Designing a minibinder against a Pantoea DUF4145 protein

A tyrosine stood out on this target, a DUF4145 domain-containing protein from Pantoea. It sat midway along a strand that led into a proline-rich loop, with a helical surface nearby. All structures and binding outcomes described here came from computation, and none was measured.

Target sequence: MDEQMRKVGWYTRYRAVSFVPPLPIFRVPEACPEDIKNQLTTIAALIPVSLNAAVNALRVTLELLLDELKVPRLTEAVLPKRIPLAKRILHGKATLGDHFSAFDALKDLGNHGSHTNRHIRRSHFEGACQIIDELIQQLFAPRPDHEKMVATLKAAYGKK

Starting binder, 81 residues: MKSRVFKDYREAIKELAKAIRKYAKDDPETNEKIRKNKIPLYVVIPFEVNGKTKKAVAEAPPIKAKKPKKKVEVDTSPYLF

Computed backbone of the complex, before any changes:
């Protein structure tokens, strides 16, 4: 009955290739623009399919984040041309401020992953997602209002 | 806490692995058919995470090996820990 299977030793390996709905990985604030929210969902949905594809969605997310930060997408010319991502980040360094190093590093990952067949380590992808999550919080999450606690501390310990 | 971004993701993967093993145990005839006919199958696996129902589409190809220790495996390696 199963002689050939016993001889060759077959087994079944299960591997999930899609989740419905996609498994969330980002804390997405209400104020986050819809196009950015959609890209964050796309990144998460592509993880079981291809990290290269997920990283390409990450590149699109960077472009949209730069748009929110008012970093120009087009040259200032009579016939404007699109500015490559790397140049947007470099020319926008002053505007990006403390975010510059994060954008620059994420751009390097994004450029690497845009080439089909280039390997992306899972731990590096996880780190990149952590950086993006922190950026999203810094840019779009409600800022903590410390006014009440500041007043409390002044009342309790201030010079009277 | 490290890697908060994937905390819920890792939990979901653990629950999915449990659900896949239960599915494979509850339907041994399907697993036998896959192995016997050497045809990859796609199956929908419902599972729960924190009381919420989710679904995964899993591929289940037969794999050839010299003396496999088990007839069913769950490969979670593609999904970050």
């Amino acid at each position: 009955m199963d002689e050939q299977m016993r001889k060759v030793g077959w087994y079944t390996r299960y591997r999930a290739v899609s989740f419905v709905p996609p498994l969330p990985i980002f804390r997405v604030p209400e104020a986050c623009p819809e196009d950015i929210k959609n890209q964050l969902t796309t990144i998460a949905a592509l993880i079981p399919v291809s990290l290269n594809a997920a990283v390409n969605a990450l590149r699109v997310t960077l472009e949209l984040l730069l748009d929110e930060l008012k970093v120009p997408r087009l040259t200032e010319a009579v016939l404007p041309k699109r500015i490559p991502l790397a140049k947007r980040i470099l020319h926008g360094k002053a505007t990006l401020g403390d975010h510059f190093s994060a954008f620059d590093a994420l751009k390097d990952l994004g450029n690497h992953g845009s080439h089909t067949n280039r390997h992306i380590r899972r731990s590096h992808f996880e780190g990149a997602c952590q950086i993006i999550d922190e950026l999203i919080q810094q840019l779009f999450a409600p800022r903590p209002d410390h006014e009440k606690m500041v007043a409390t501390l002044k009342a309790a310990y201030g010079k009277k | 806490m490290k890697s908060r971004v994937f905390k819920d993701y890792r939990e979901a993967i653990k629950e999915l692995a449990k659900a896949i093993r239960k599915y494979a145990k509850d339907d041994p005839e399907t697993n036998e058919k896959i192995r016997k006919n050497k045809i990859p199958l796609y199956v929908v696996i419902p599972f729960e995470v924190n009381g919420k129902t989710k679904k995964a589409v899993a591929e289940a190809p037969p794999i050839k090996a010299k003396k496999p220790k088990k007839k069913v495996e769950v490969d979670t390696s593609p999904y970050l820990f």

In the starting model, binder strands paired with the target strand and several binder side chains gathered around that tyrosine, Tyr14. The binder's N-terminus and first helix lay against target Leu23, Ile25 and the helix bearing Glu126. Every replacement was made in the binder, and each variant was compared with the parent sequence, meaning the best design up to that point.

Glu32Leu, in the second helix, was disfavored by the calculation. Neither side chain made steady contact with the target. Elsewhere, binder Lys38 left target Trp10 and binder Pro61 lost its backbone hydrogen bond to target Arg13, so the effect was probably indirect.

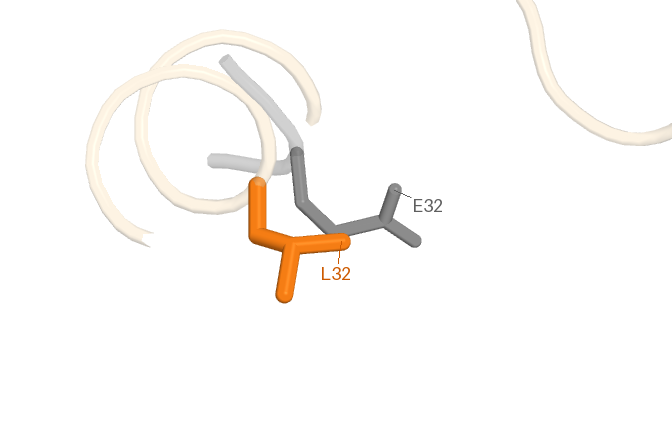
Glu32Leu, with no target residue close enough to draw; close-ups show the old side chain in gray, the new one in orange and target residues in blue. Here and below, any dashes link polar atoms that lie close in one sampled model; only those that persist from model to model count as bonds in the text.

Asn31Ser, one position earlier, was predicted to be beneficial. Asparagine had hydrogen bonded to target Tyr14. Serine kept that bond and added a backbone hydrogen bond to target Thr12, perhaps because its smaller side chain let the helix settle against the strand. This became the parent sequence.

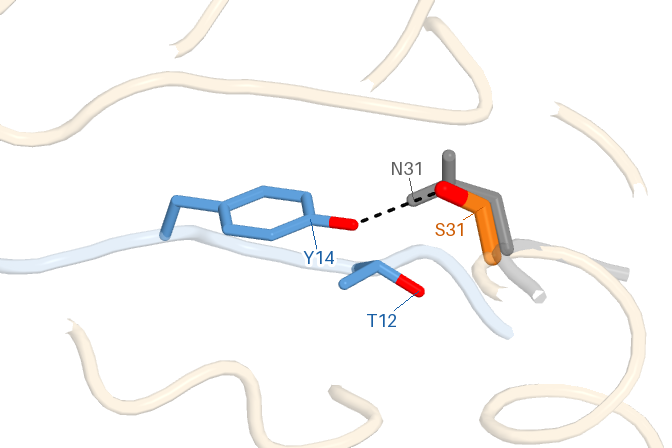
Asn31Ser with target Thr12 and Tyr14.

Arg35Lys, Val43Ile and Leu80Val together gave a large predicted loss. Arginine had lain against target Trp10 and Tyr11, whereas lysine reached only Trp10. Position 43 still touched target Tyr14, and position 80 remained peripheral. Arginine's flat guanidinium group suits aromatic neighbors, which may have mattered, although the three replacements were not separated.

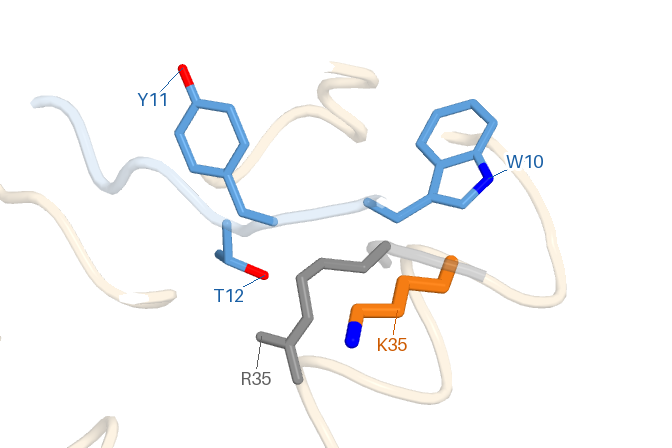
Arg35Lys with target Trp10, Tyr11 and Thr12.

The combination of Ala56Asp, Val72Tyr and Tyr79Glu was computed to be strongly unfavorable, and no reliable bound arrangement emerged. In the parent sequence, Ala56 had touched target Phe19, Val72 had touched target Tyr14, and Tyr79 had rested on target Ala16 and Pro48. Two charges in largely nonpolar surroundings, or a bulky ring replacing valine, could have been responsible.

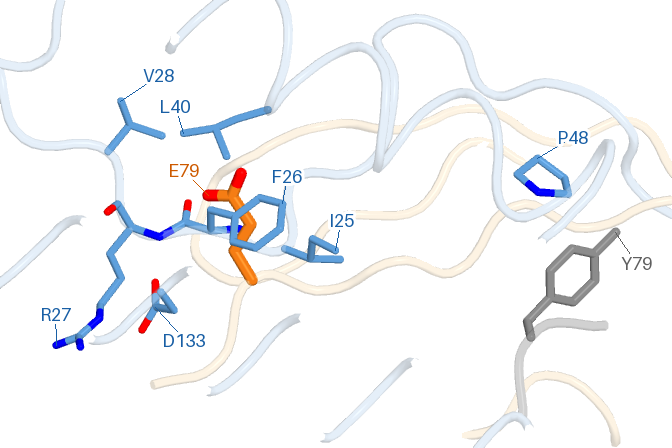
Tyr79Glu laid onto the earlier design's pose, with target residues including Ile25, Phe26 and Pro48.

Ile13Leu with Ser31Gln and Arg35Lys underperformed badly in silico. Leu13 only grazed target Phe19, where isoleucine had packed. Gln31 hydrogen bonded to target Thr12 and Tyr14 but lacked serine's backbone bond, and Lys35 held neither target Trp10 nor Tyr11. Suspicion again fell on losing the arginine, without proof.

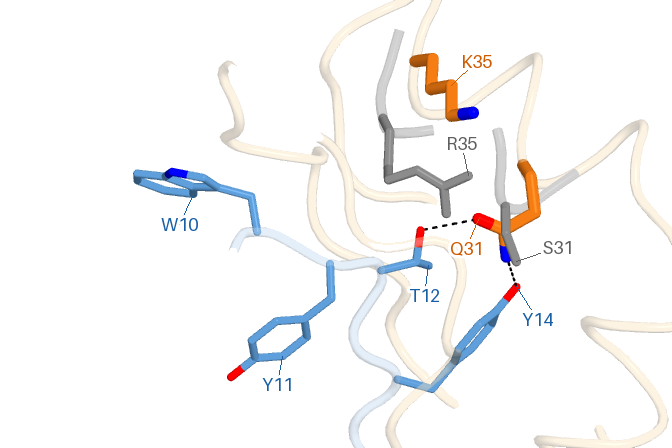
Ser31Gln and Arg35Lys with target Trp10, Tyr11, Thr12 and Tyr14.

Lys54Tyr and Pro61Lys, both in the second strand, were favored by the calculation. Lys54 had touched only target Leu23, while tyrosine spread over Pro21, Leu23 and Pro24, as aromatic rings often do against prolines. Binder Asp8 and Tyr9 also engaged target Pro24, the latter through a backbone hydrogen bond. Lys61 kept the backbone bond to target Arg13 but brought a like charge close to it. The tyrosine seemed the likelier contributor, and both replacements entered the parent sequence.

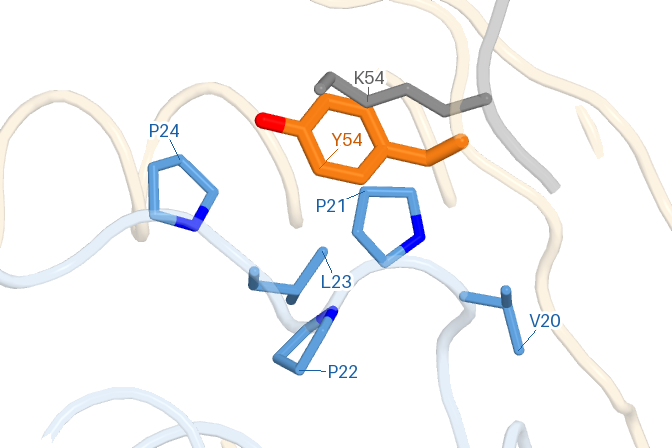
Lys54Tyr with the target segment from Val20 to Pro24.

Tyr9Ile and Ile13Gly, in the first helix, were predicted to be strongly deleterious. Tyr9 had covered target Leu23 and Ile25 and bonded to the Pro24 backbone; isoleucine retained only Ile25. Gly13 gave up the contact with Leu23. The pair thus uncovered part of a hydrophobic patch, and glycine may also have weakened the helix.

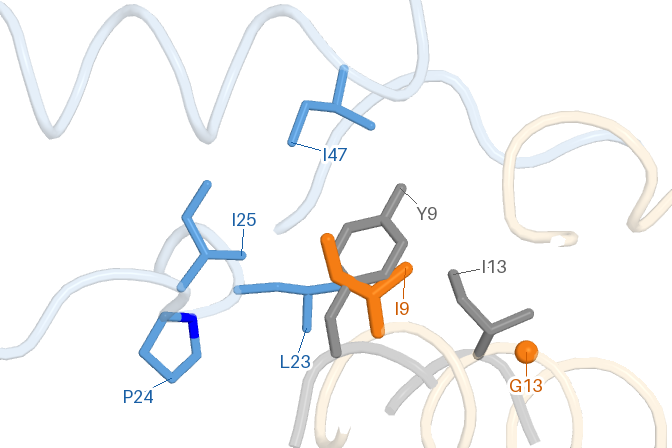
Tyr9Ile and Ile13Gly with target Leu23, Pro24, Ile25 and Ile47.

Val5Ile paired with Tyr54Lys underperformed in silico. Ile5 kept target Cys129, Gln130 and Asp133 but lost Ile25, and the restored lysine found no steady partner on the target's proline-rich loop. The binder shifted, and its Asp8 and Tyr9 released target Pro24. This supported a role for Tyr54, though Val5Ile might have contributed.

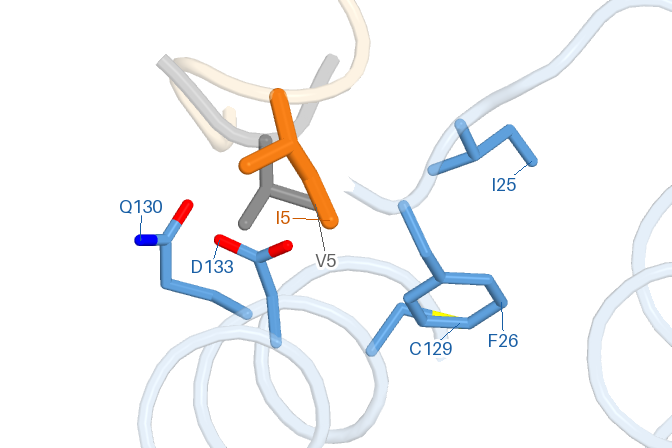
Val5Ile with target Ile25, Phe26, Cys129, Gln130 and Asp133.

Tyr9Val and Lys66Trp produced a predicted loss. Valine still touched target Leu23 and Ile25, but the backbone bond to Pro24 disappeared. Trp66 packed against target Lys7 and Val8, where lysine had hardly made contact, yet that did not rescue the variant. Both beta-branched residues tried at position 9 had lost the Pro24 bond, suggesting that tyrosine helped hold this loop in place.

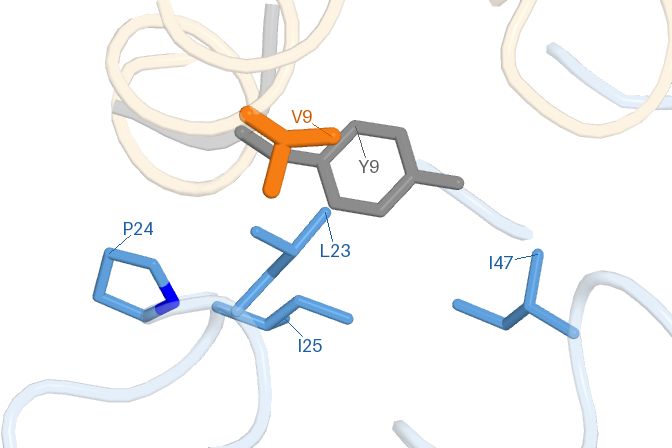
Tyr9Val with target Leu23, Pro24, Ile25 and Ile47.

Ala12Glu with Arg35Gly was heavily disfavored by the calculation. Glu12 stayed against target Leu23, putting a charge beside a nonpolar side chain. Gly35 surrendered arginine's packing on target Trp10 and Tyr11 and its hydrogen bond to Thr12. Either change offered a plausible explanation.

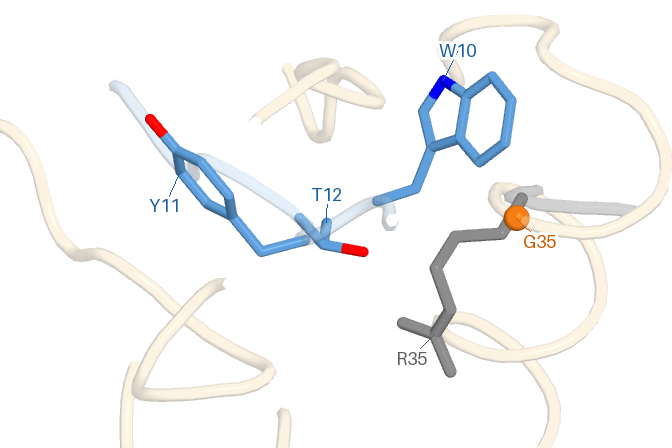
Arg35Gly with target Trp10, Tyr11 and Thr12.

Arg4Gln, Ile63Lys and Tyr79Met together outperformed the parent sequence in silico. Arg4 had lacked a steady partner, whereas Gln4 made a backbone hydrogen bond to target Gln130. Lys63 preserved its pairing and packing with target Tyr11, but exchanged packing on Arg13 for a nearby like charge. Met79 gave up tyrosine's contacts with target Ala16, kept Pro48 and reached Phe19, a nonpolar setting suited to its flexible side chain. Credit could not be divided, and all three were carried forward.

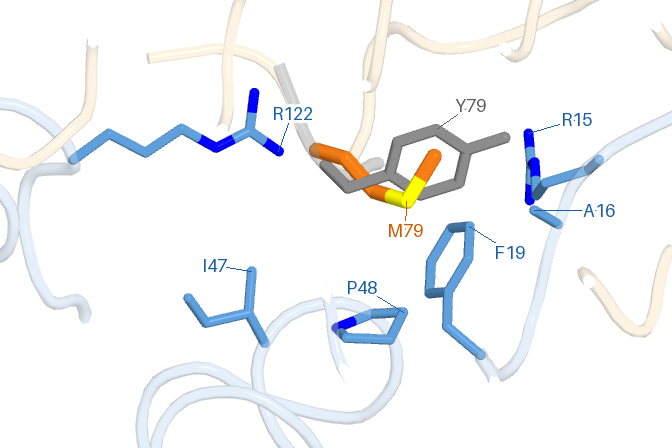
Tyr79Met with target residues including Ala16, Phe19, Ile47 and Pro48.

Ala12Asn, Leu16Arg and Glu73Arg brought a large predicted loss. Asn12 and Arg16 still touched target Leu23 and Phe19, respectively, but offered polar groups to hydrophobic partners. Arg73 kept its backbone bonds to target Thr12 and Tyr14 while losing contact with Arg13, plausibly through charge repulsion.

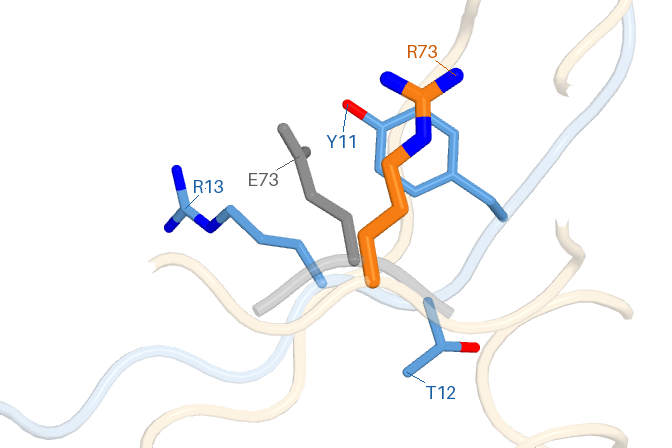
Glu73Arg with target Tyr11, Thr12 and Arg13.

Ala24Phe, Lys55Val and Lys61Gln were computed to be highly unfavorable as a set. The local contacts explained little: Phe24 still touched target Tyr14, Val55 still paired with target Val20, and Gln61 traded a like charge for a hydrogen bond to target Arg13. However, binder Tyr23, Ile34 and Arg35 lost contact with target Tyr14, Thr12 and Tyr11, respectively. The larger ring at position 24 may have pushed the binder's helices away.

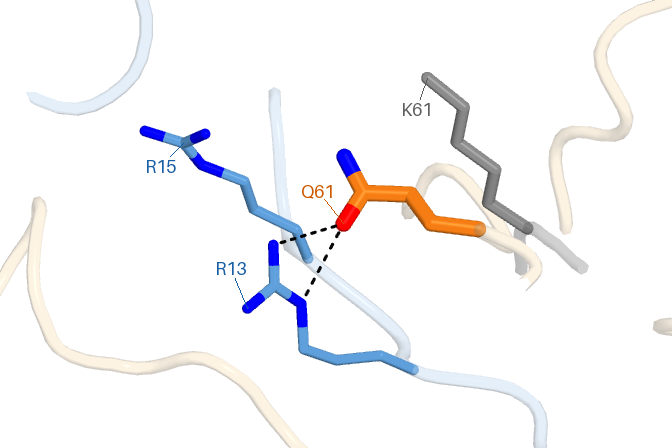
Lys61Gln with target Arg13 and Arg15.

Ser31Phe and Ser77Asp were predicted to be deleterious. Phenylalanine replaced serine's hydrogen bonds to target Thr12 with simple packing, and binder Arg35 lost target Tyr11. Asp77 gained a backbone hydrogen bond to target Arg122, which serine had only brushed. The result fitted a preference for a small polar residue at position 31.

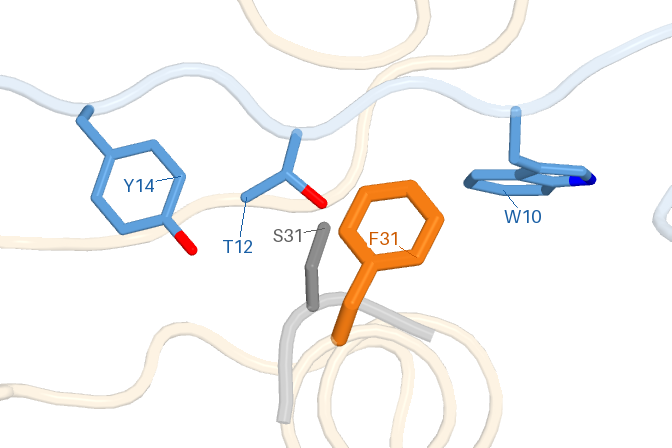
Ser31Phe with target Trp10, Thr12 and Tyr14.

Arg10Asp, Glu73Leu and Asp75Lys proved unfavorable in the calculation. Asp10 exchanged a salt bridge with target Glu126 for one with Arg122, leaving two acids close together. Leu73 lost contact with target Arg13, and Lys75 gave up a salt bridge to target Arg15 while placing positive charge near Arg13. Strand pairing survived at both positions, so mismatched charges were a reasonable suspect.

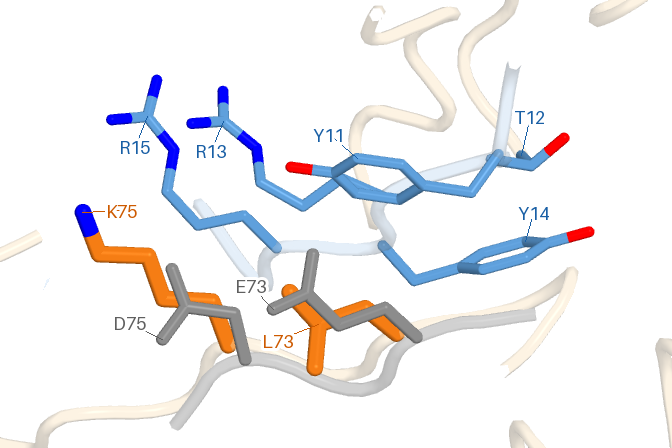
Glu73Leu and Asp75Lys with the target strand from Tyr11 to Arg15.

Ser3Arg was predicted to be neutral. Arginine kept the backbone hydrogen bond to target Glu126 and the packing on Glu126 and Gln130. It lost serine's other bond to Glu126 and added contact with target Gly127, an apparently even exchange. The parent sequence was retained.

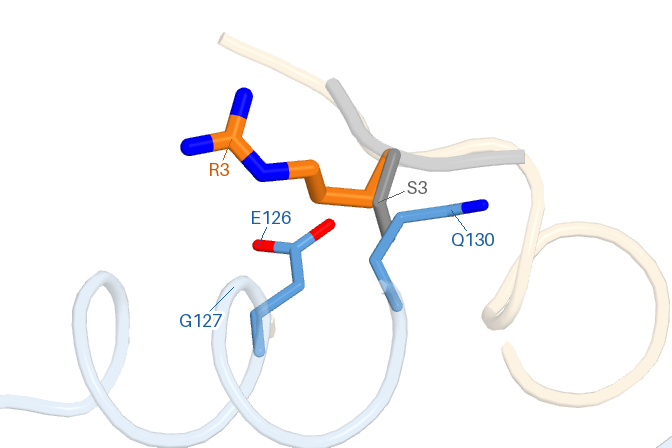
Ser3Arg with target Glu126, Gly127 and Gln130.

Ala58Val, Lys61Glu and Pro78Leu left the prediction essentially unchanged. Val58 packed on target Tyr14, Arg15 and Ala16, where alanine had made little contact. Glu61 turned a like-charge pairing with target Arg13 into a salt bridge, and Leu78 kept proline's contacts with target Arg15 and Arg122. The contacts did not explain why no gain followed, and these replacements were not adopted.

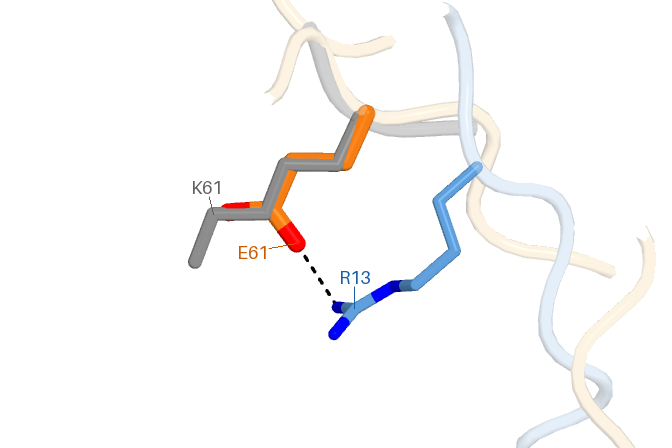
Lys61Glu with target Arg13.

The best design overall therefore carried Arg4Gln, Asn31Ser, Lys54Tyr, Pro61Lys, Ile63Lys and Tyr79Met. It far outperformed the starting binder in silico, and its interface was modelled with confidence.

Final sequence: MKSQVFKDYREAIKELAKAIRKYAKDDPETSEKIRKNKIPLYVVIPFEVNGKTYKAVAEAKPKKAKKPKKKVEVDTSPMLF

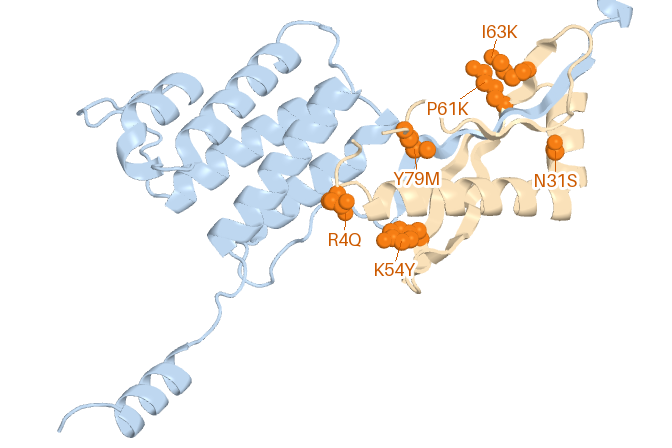
The whole final complex, with the target in pale blue, the binder in pale orange and side chains that differ from the start as orange spheres.

What the predictions favored was a binder that paired its backbone along the target strand from Gly9 to Val20 and covered the side chains there. Around target Tyr14 and Thr12, that meant compact residues such as binder Ala24 and Val72, and a small hydrogen-bonding serine at 31, the only gain traced to a single replacement. Against target Trp10 and Tyr11 it meant Arg35: every variant without it suffered a large predicted loss, though always alongside other changes.

Over target Phe19 and the loop from Pro21 to Ile25, the predictions favored tyrosines at binder positions 9 and 54 and nonpolar residues at 12, 13, 16, 56 and 79. Binder Val5 and Phe6 extended that cover onto the target's helices. The preferred charges were Arg10 facing target Glu126, and Glu73 and Asp75 beside target Arg13 and Arg15, whereas position 61 tolerated either sign and position 3 accepted serine or arginine. The features to avoid, as inferred mostly from combined replacements, were polar or charged groups on the hydrophobic patch, added bulk near target Tyr14, glycine at helical contact positions and reversal of those preferred charges.